# Tuning an antibody against the acetolactate synthase 2 small subunit

The target is the small subunit of acetolactate synthase 2 from Gammaproteobacteria.

Target sequence: MKHQLSIVANNRSAVLERILRVVRHRGFELTAMSMPQVSGSQIQLALSVCGEYPITQLNKQLDKLIDVTDVTVQKAHQDALNAGRAAV

Starting antibody Fv, numbered sequentially along each chain: VH: EVQLVESGGVLVKPGGSLKLSCAASGFTFSYHGMSWVRQTPEKRLEWVATISNKGKATYYTDDVKGRFTVSRDNARNNLFLQMSHLRSEDTGIYYCSRSGVFLQLQFWGRGTTLTVSS VL: DIQMTQSPTSLSVSVGETVTITCRISENVGINLAWYQQKEGKSPQLLVYAASNLADGVPSRFSGSGSGTQYSLKINSLQSEDFGNYYCQHQSISSRTFGGGTKVEIK

Backbone model:
């Protein structure tokens, strides 16, 4: 199952590593990553992940990270964009 | 099917207050940031406010800071815009919109019309 | 504050012509730019996101390009259903500013 995520987080030391550790720990494979925006105070990540576990569990754990302020989740086939296209 | 239905737009006198609502269906509401955008009578589009998926962050255009508050009820799939100290310049069609992965405004509601006039 | 200048403000064109609309932005916004179409009496609809990606269901005659401070929307071989208003928009984490719009109307 394929998902697209956007994560906005405070630009603090090791925040990217903490986000990626949550993705791995929840059993998702990272298939693509970009950082559409980086500033001194915040970053935006666009991630493509795939895995067999419910995305809800990943979403909940990402929302719990103190530096994560926004999480957007899209399933490849739940959205008008799921016709074989992912934005990341 | 993604559906966004705005309501609450009416005629209001300057200085008045009003709460707009947006009912969302056809998707997991708590997976998406949401925005309010208004369209002026001159057909300009103006972003008004954005709220993150869990409400941890809100952002406003400068013109409405201190007068408007965006909020959401994820249990009921509702987005709100509380407006106060309304001005004639706030007149327009108010749309709610769902954010995509690149923060684009992916889906738009049908709009609700607010008129601020004596 | 980010300033956005969309040009032209209006176009009068015939079916079959190629149209280019530009959006200039006062600072670098990378790929964080979208284009919307609004037909008369309808809500806006997403055409292009992340500067160059077509939204689902958008015909291939539409394309977006550009980076940094200048972006373009191109409509190859304009069709009768393409008349209407077009808007660019940048998306930062804290802001979603629109261009002033371009009216595309039949000659």

All structures and binding outcomes here are predictions from computer models, not measurements.

## 1. Heavy-chain Phe102

Problem: Heavy-chain Phe102, in CDR-H3, rests against the target's Pro36 and Ala46. What happens on changing phenylalanine 102 to tryptophan?

Solution: Predicted affinity holds about steady, so the starting design remains the parent sequence. Tryptophan covers the same residues, suggesting that either aromatic ring suits this nonpolar patch.

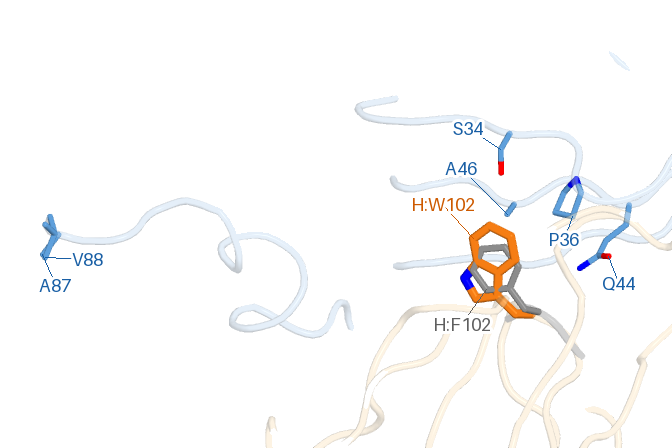
Heavy-chain phenylalanine 102 to tryptophan near target Pro36 and Ala46, with the old side chain gray, the new one orange and target residues blue. These views use one predicted model apiece and draw its polar contacts as dashes; a bond that most other predictions lack is treated as absent in the text.

## 2. Light-chain Gln91

Problem: In CDR-L3, light-chain Gln91 hydrogen-bonds through its backbone to target Gln37. Does changing glutamine 91 to glycine matter?

Solution: Predicted affinity decreases, and glutamine stays. The bond disappears, and light-chain Asn32 trades its contacts with target Pro36 and Gln37 for a hydrogen bond to Gln44. Glycine's flexibility may unsettle the loop.

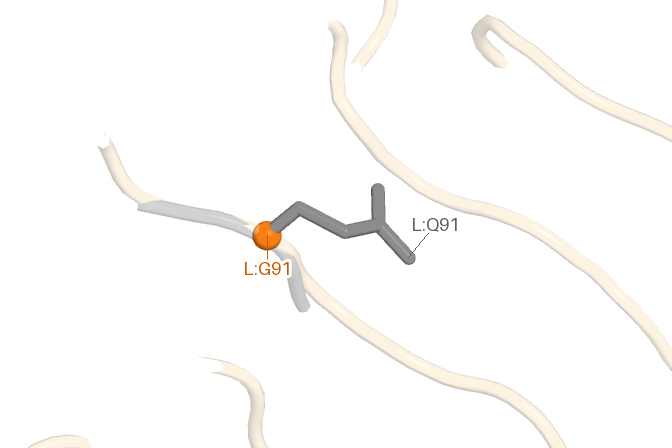
Light-chain glutamine 91 to glycine, with no target residue near enough to draw.

## 3. Heavy-chain Ser99

Problem: Heavy-chain Ser99, in CDR-H3, only grazes target Thr72. What does changing serine 99 to leucine do?

Solution: It is predicted to boost binding, and this candidate becomes the parent sequence. Leucine is just as peripheral, though light-chain Ile93 gains contact with target Gln37. The contacts offer no clear explanation, but leucine might support the loop from within.

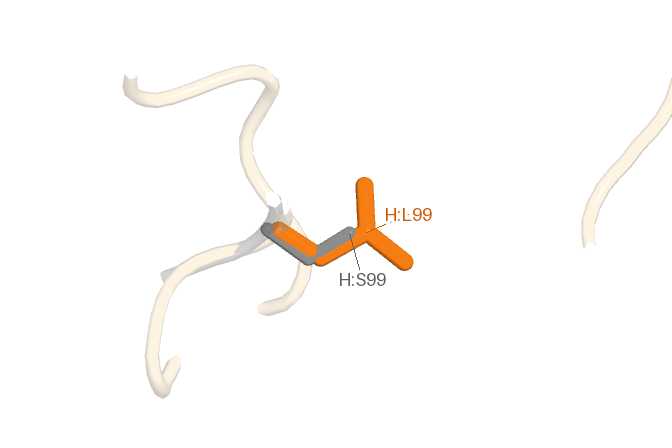
Heavy-chain serine 99 to leucine, with no target residue within drawing range.

## 4. Heavy-chain Leu103 and light-chain Asp56

Problem: Heavy-chain Leu103 lies against target Gln44, while light-chain Asp56 touches target Ala80 and hydrogen-bonds to its backbone. How does a candidate fare with leucine 103 to tyrosine and aspartate 56 to tryptophan?

Solution: Predicted affinity decreases sharply, and neither change is kept. Tyrosine leaves Gln44 for the target's Ser6, Val8 and Asp70, while tryptophan touches Ala80 without the hydrogen bond. Either bulky ring could be responsible.

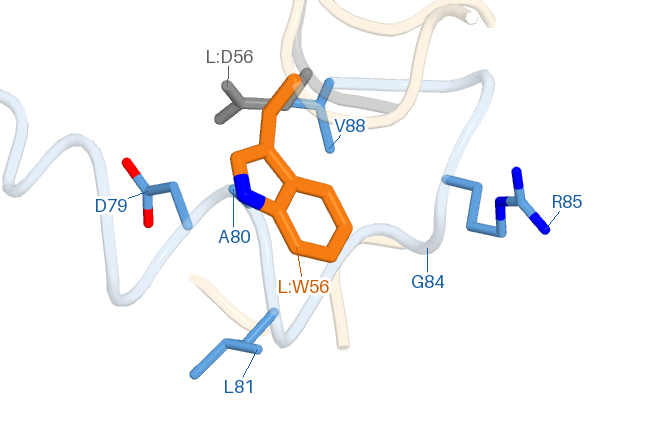
Light-chain aspartate 56 to tryptophan near target Asp79, Ala80 and Leu81.

## 5. Heavy-chain Arg98

Problem: At the base of CDR-H3, heavy-chain Arg98 makes only glancing contact with target Gln74. What follows from changing arginine 98 to lysine?

Solution: The change is predicted to diminish binding greatly, so arginine remains. Lysine keeps the charge and the glancing contact, leaving the result unexplained. Arginine's branched tip may help organize the antibody's own loops.

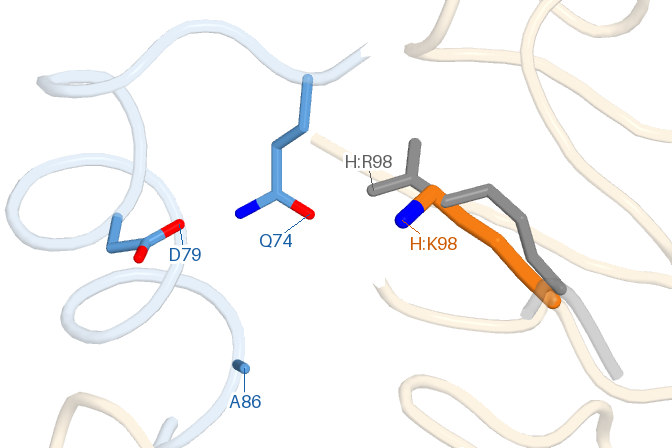
Heavy-chain arginine 98 to lysine near target Gln74, Asp79 and Ala86.

## 6. Heavy-chain Tyr31 and Ser52

Problem: Heavy-chain Tyr31, in CDR-H1, sits against target Ile55, Thr56, Asn59 and Val73. Heavy-chain Ser52, in CDR-H2, touches target Asp70 and hydrogen-bonds to the Thr69 backbone. What comes of changing tyrosine 31 to phenylalanine and serine 52 to threonine?

Solution: Predicted affinity increases, and both changes enter the parent sequence. Phenylalanine preserves tyrosine's contacts, while threonine keeps serine's and adds packing against Thr69. Shedding a hydroxyl beside nonpolar residues or gaining a methyl group could help, but this candidate cannot separate the two.

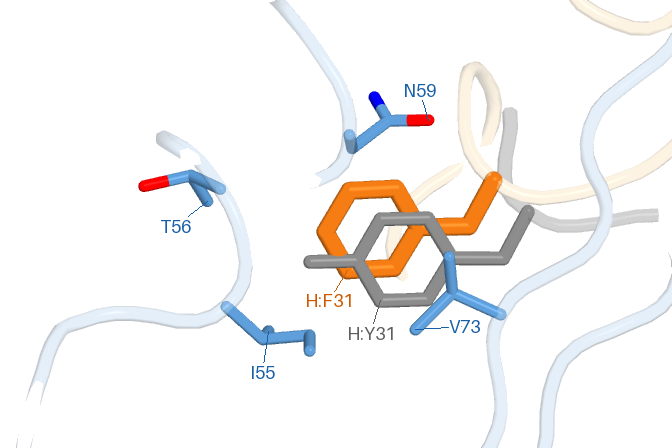
Heavy-chain tyrosine 31 to phenylalanine beside target Ile55, Thr56, Asn59 and Val73.

## 7. Light-chain Ile93

Problem: Light-chain Ile93, in CDR-L3, nestles among target Val8, Gln37, Gln42, Ile43 and Gln44. How does the model respond to changing isoleucine 93 to phenylalanine?

Solution: Predicted affinity barely moves, and the parent sequence keeps isoleucine. The ring meets the same residues and retains the backbone hydrogen bond to Gln37, so the site seems to accept either hydrophobic shape.

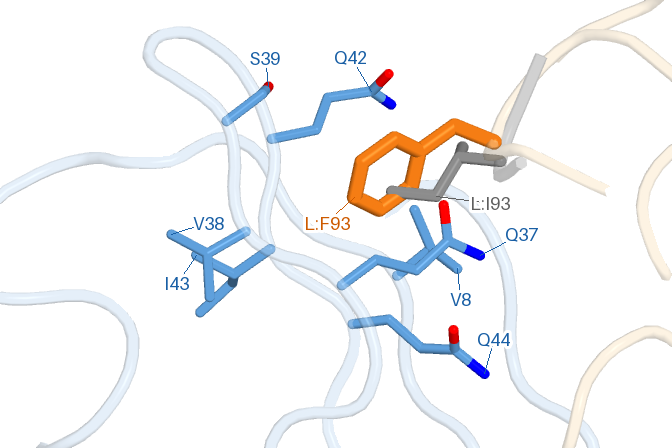
Light-chain isoleucine 93 to phenylalanine among target Val8, Gln37, Gln42, Ile43 and Gln44.

## 8. Heavy-chain Asn53

Problem: Heavy-chain Asn53, in CDR-H2, hydrogen-bonds to target Asp63 and the Val71 backbone, while its own backbone bonds to Asp70. What is the effect of changing asparagine 53 to threonine?

Solution: The model predicts a boost in binding, and threonine is carried forward. It gives up Asp63 but keeps the other bonds, adding packing and a side-chain hydrogen bond to Asp70. A short hydroxyl donor probably suits that carboxylate, even though heavy-chain Thr52 loses its bond to target Thr69.

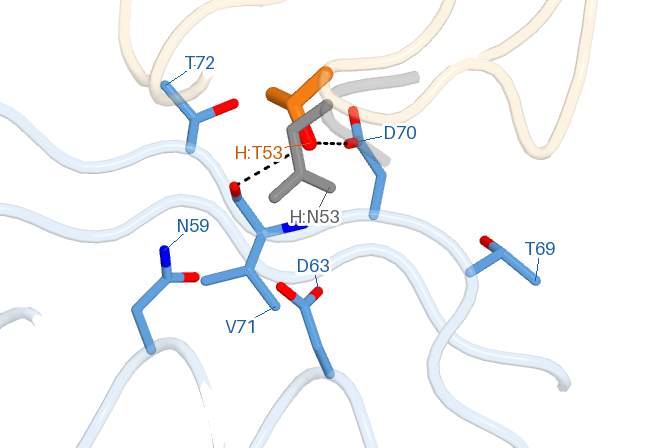
Heavy-chain asparagine 53 to threonine near target Asp63, Asp70 and Val71.

## 9. Heavy-chain Gly33 and Thr53

Problem: Heavy-chain Gly33 scarcely reaches target Thr72, and heavy-chain Thr53 engages target Asp70 and Val71. What if a candidate combines glycine 33 to serine with threonine 53 to asparagine?

Solution: Predicted affinity decreases steeply, and both changes are dropped. Serine hydrogen-bonds to Asp70, but position 53 loses its side-chain bond there, and heavy-chain His32 lets go of the target's Val73 backbone. Undoing candidate 8 likely explains part of the loss, and serine may also crowd CDR-H1.

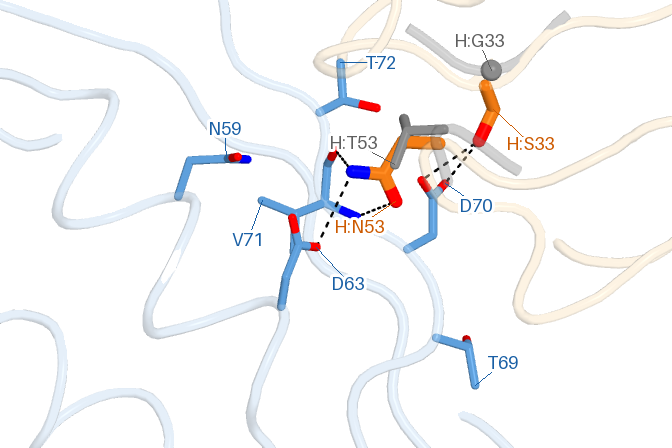
Heavy-chain threonine 53 to asparagine and glycine 33 to serine near target Asp70, Val71 and Thr72.

## 10. Heavy-chain Phe31

Problem: Heavy-chain Phe31 now covers target Ile55, Thr56 and Val73, forming a backbone-to-backbone hydrogen bond with Val73. What happens with phenylalanine 31 to serine?

Solution: A large decrease in predicted affinity keeps phenylalanine in place. Serine holds on to Val73 but cannot reach the helix residues Ile55 and Thr56, and heavy-chain Lys54 loses its salt bridge to target Asp63. The ring's span from strand to helix appears important.

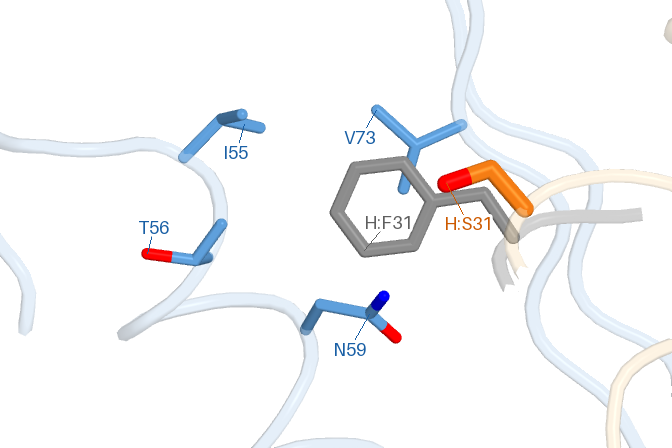
Heavy-chain phenylalanine 31 to serine beside target Ile55, Thr56 and Val73.

## 11. Heavy-chain Thr52

Problem: Heavy-chain Thr52 leans on target Asp70. How does changing threonine 52 to tyrosine play out?

Solution: Tyrosine is predicted to diminish binding and is set aside. It still touches Asp70 but finds no new partner, while heavy-chain Phe31 slips off target Ile55. The larger ring may nudge the neighboring loop out of position.

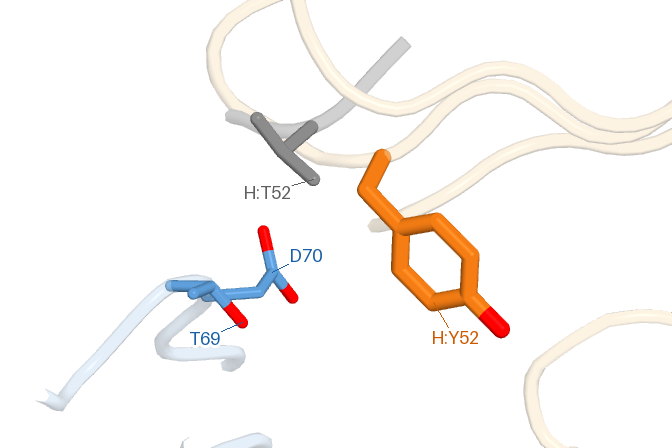
Heavy-chain threonine 52 to tyrosine near target Thr69 and Asp70.

## 12. Heavy-chain Thr52 and Val101

Problem: Heavy-chain Thr52 contacts target Asp70. Heavy-chain Val101, in CDR-H3, fits against target Gln4, Leu5 and Ser6, its backbone hydrogen-bonding to Ser6 and Gln44. What results from threonine 52 to serine plus valine 101 to serine?

Solution: Predicted affinity decreases substantially, leaving the parent sequence unchanged. Ser52 retains Asp70, whereas Ser101 loses Leu5 and Ser6, including the Ser6 hydrogen bond. That points toward the loss of valine's branched, nonpolar side chain, although neither change is tested alone.

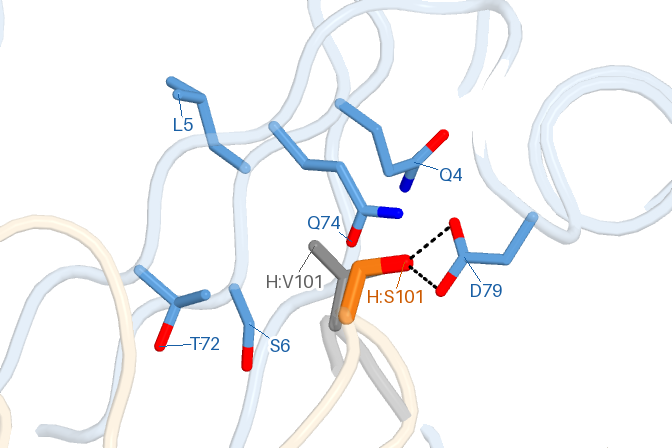
Heavy-chain valine 101 to serine beside target Gln4, Leu5 and Ser6.

## 13. Heavy-chain His32

Problem: Heavy-chain His32, in CDR-H1, hydrogen-bonds to the target's Val73 backbone and rests on Gln74. Where does changing histidine 32 to aspartate lead?

Solution: Predicted affinity decreases, so histidine is retained. Aspartate forms a hydrogen bond with Gln74 but loses both original interactions. A carboxylate is probably a poor substitute for a ring that can both pack and donate a hydrogen bond.

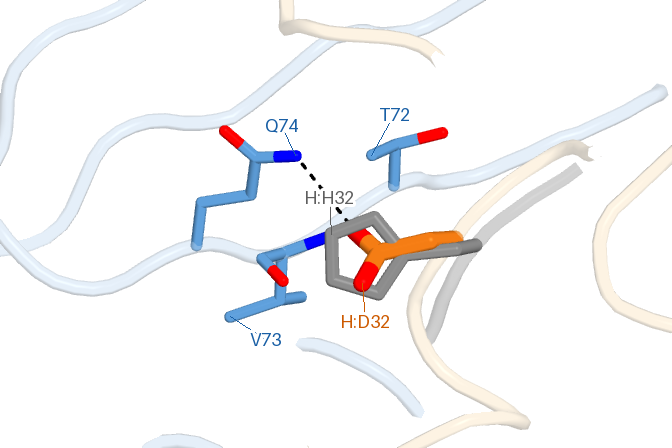
Heavy-chain histidine 32 to aspartate near target Thr72, Val73 and Gln74.

## 14. Light-chain Asn32

Problem: Light-chain Asn32, in CDR-L1, touches target Pro36 and Gln37 and hydrogen-bonds to the Pro36 backbone. What does changing asparagine 32 to histidine bring?

Solution: This candidate is predicted to diminish binding markedly and goes no further. Histidine bonds to target Gln44 instead of Pro36, and light-chain Ile93 loses contact with Gln44. Asparagine makes the same switch of partner in candidate 1 without a penalty, so histidine's bulk is the likelier cause.

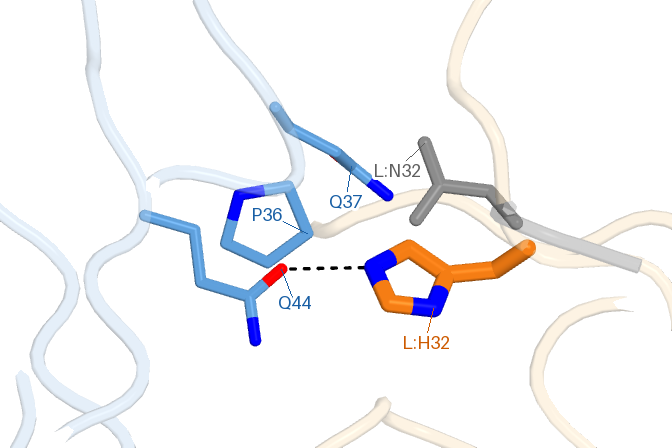
Light-chain asparagine 32 to histidine near target Pro36, Gln37 and Gln44.

## 15. Heavy-chain Phe102

Problem: In the current parent sequence, heavy-chain Phe102 meets target Pro36, Ala46 and Val88. What about changing phenylalanine 102 to isoleucine?

Solution: The modeled result is a decrease in affinity, and phenylalanine stays. Isoleucine only brushes Pro36, Gln44 and Ala46. Since tryptophan is tolerated here, the patch seems to need the reach of an aromatic ring as well as hydrophobicity.

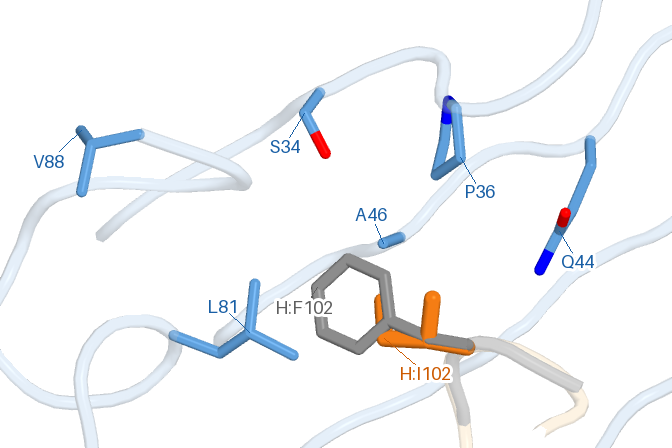
Heavy-chain phenylalanine 102 to isoleucine near target Pro36, Ala46 and Val88.

## What the target wants

Candidate 8 is the best overall, with a confidently modeled interface and far higher predicted affinity than the starting design. Its changes are all heavy-chain: tyrosine 31 to phenylalanine, serine 52 to threonine, asparagine 53 to threonine and serine 99 to leucine.

Final sequence: VH: EVQLVESGGVLVKPGGSLKLSCAASGFTFSFHGMSWVRQTPEKRLEWVATITTKGKATYYTDDVKGRFTVSRDNARNNLFLQMSHLRSEDTGIYYCSRLGVFLQLQFWGRGTTLTVSS VL: DIQMTQSPTSLSVSVGETVTITCRISENVGINLAWYQQKEGKSPQLLVYAASNLADGVPSRFSGSGSGTQYSLKINSLQSEDFGNYYCQHQSISSRTFGGGTKVEIK

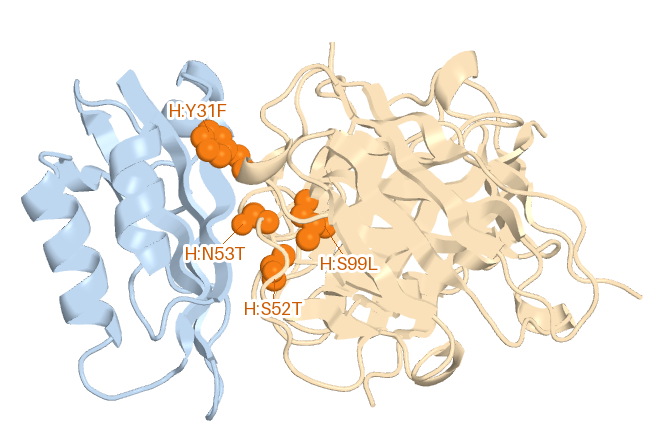
The final complex, with the target pale blue, the antibody pale orange and side chains that differ from the start as orange spheres.

Along the target strand from Asp70 to Gln74, the predictions favor a compact heavy-chain residue at 52, threonine at 53 to bond with Asp70, and histidine at 32 against the Val73 backbone. An aromatic ring at heavy-chain 31 bridges from there to the target helix at Ile55 and Thr56.

In CDR-H3, they favor an aromatic at heavy-chain 102 over target Pro36 and Ala46 and, less certainly, valine at 101 against target Gln4, Leu5 and Ser6. Heavy-chain Arg98 and Leu99 are preferred despite hardly touching the target. Around target Gln37, the preference is for light-chain Asn32, Gln91 and a sizable hydrophobic residue at 93.

The predictions argue against shrinking the aromatic anchors, adding bulk at heavy-chain 52 or light-chain 32, and putting glycine at light-chain 91. They also caution against trading a well-fitted side chain for one that merely offers a new hydrogen bond.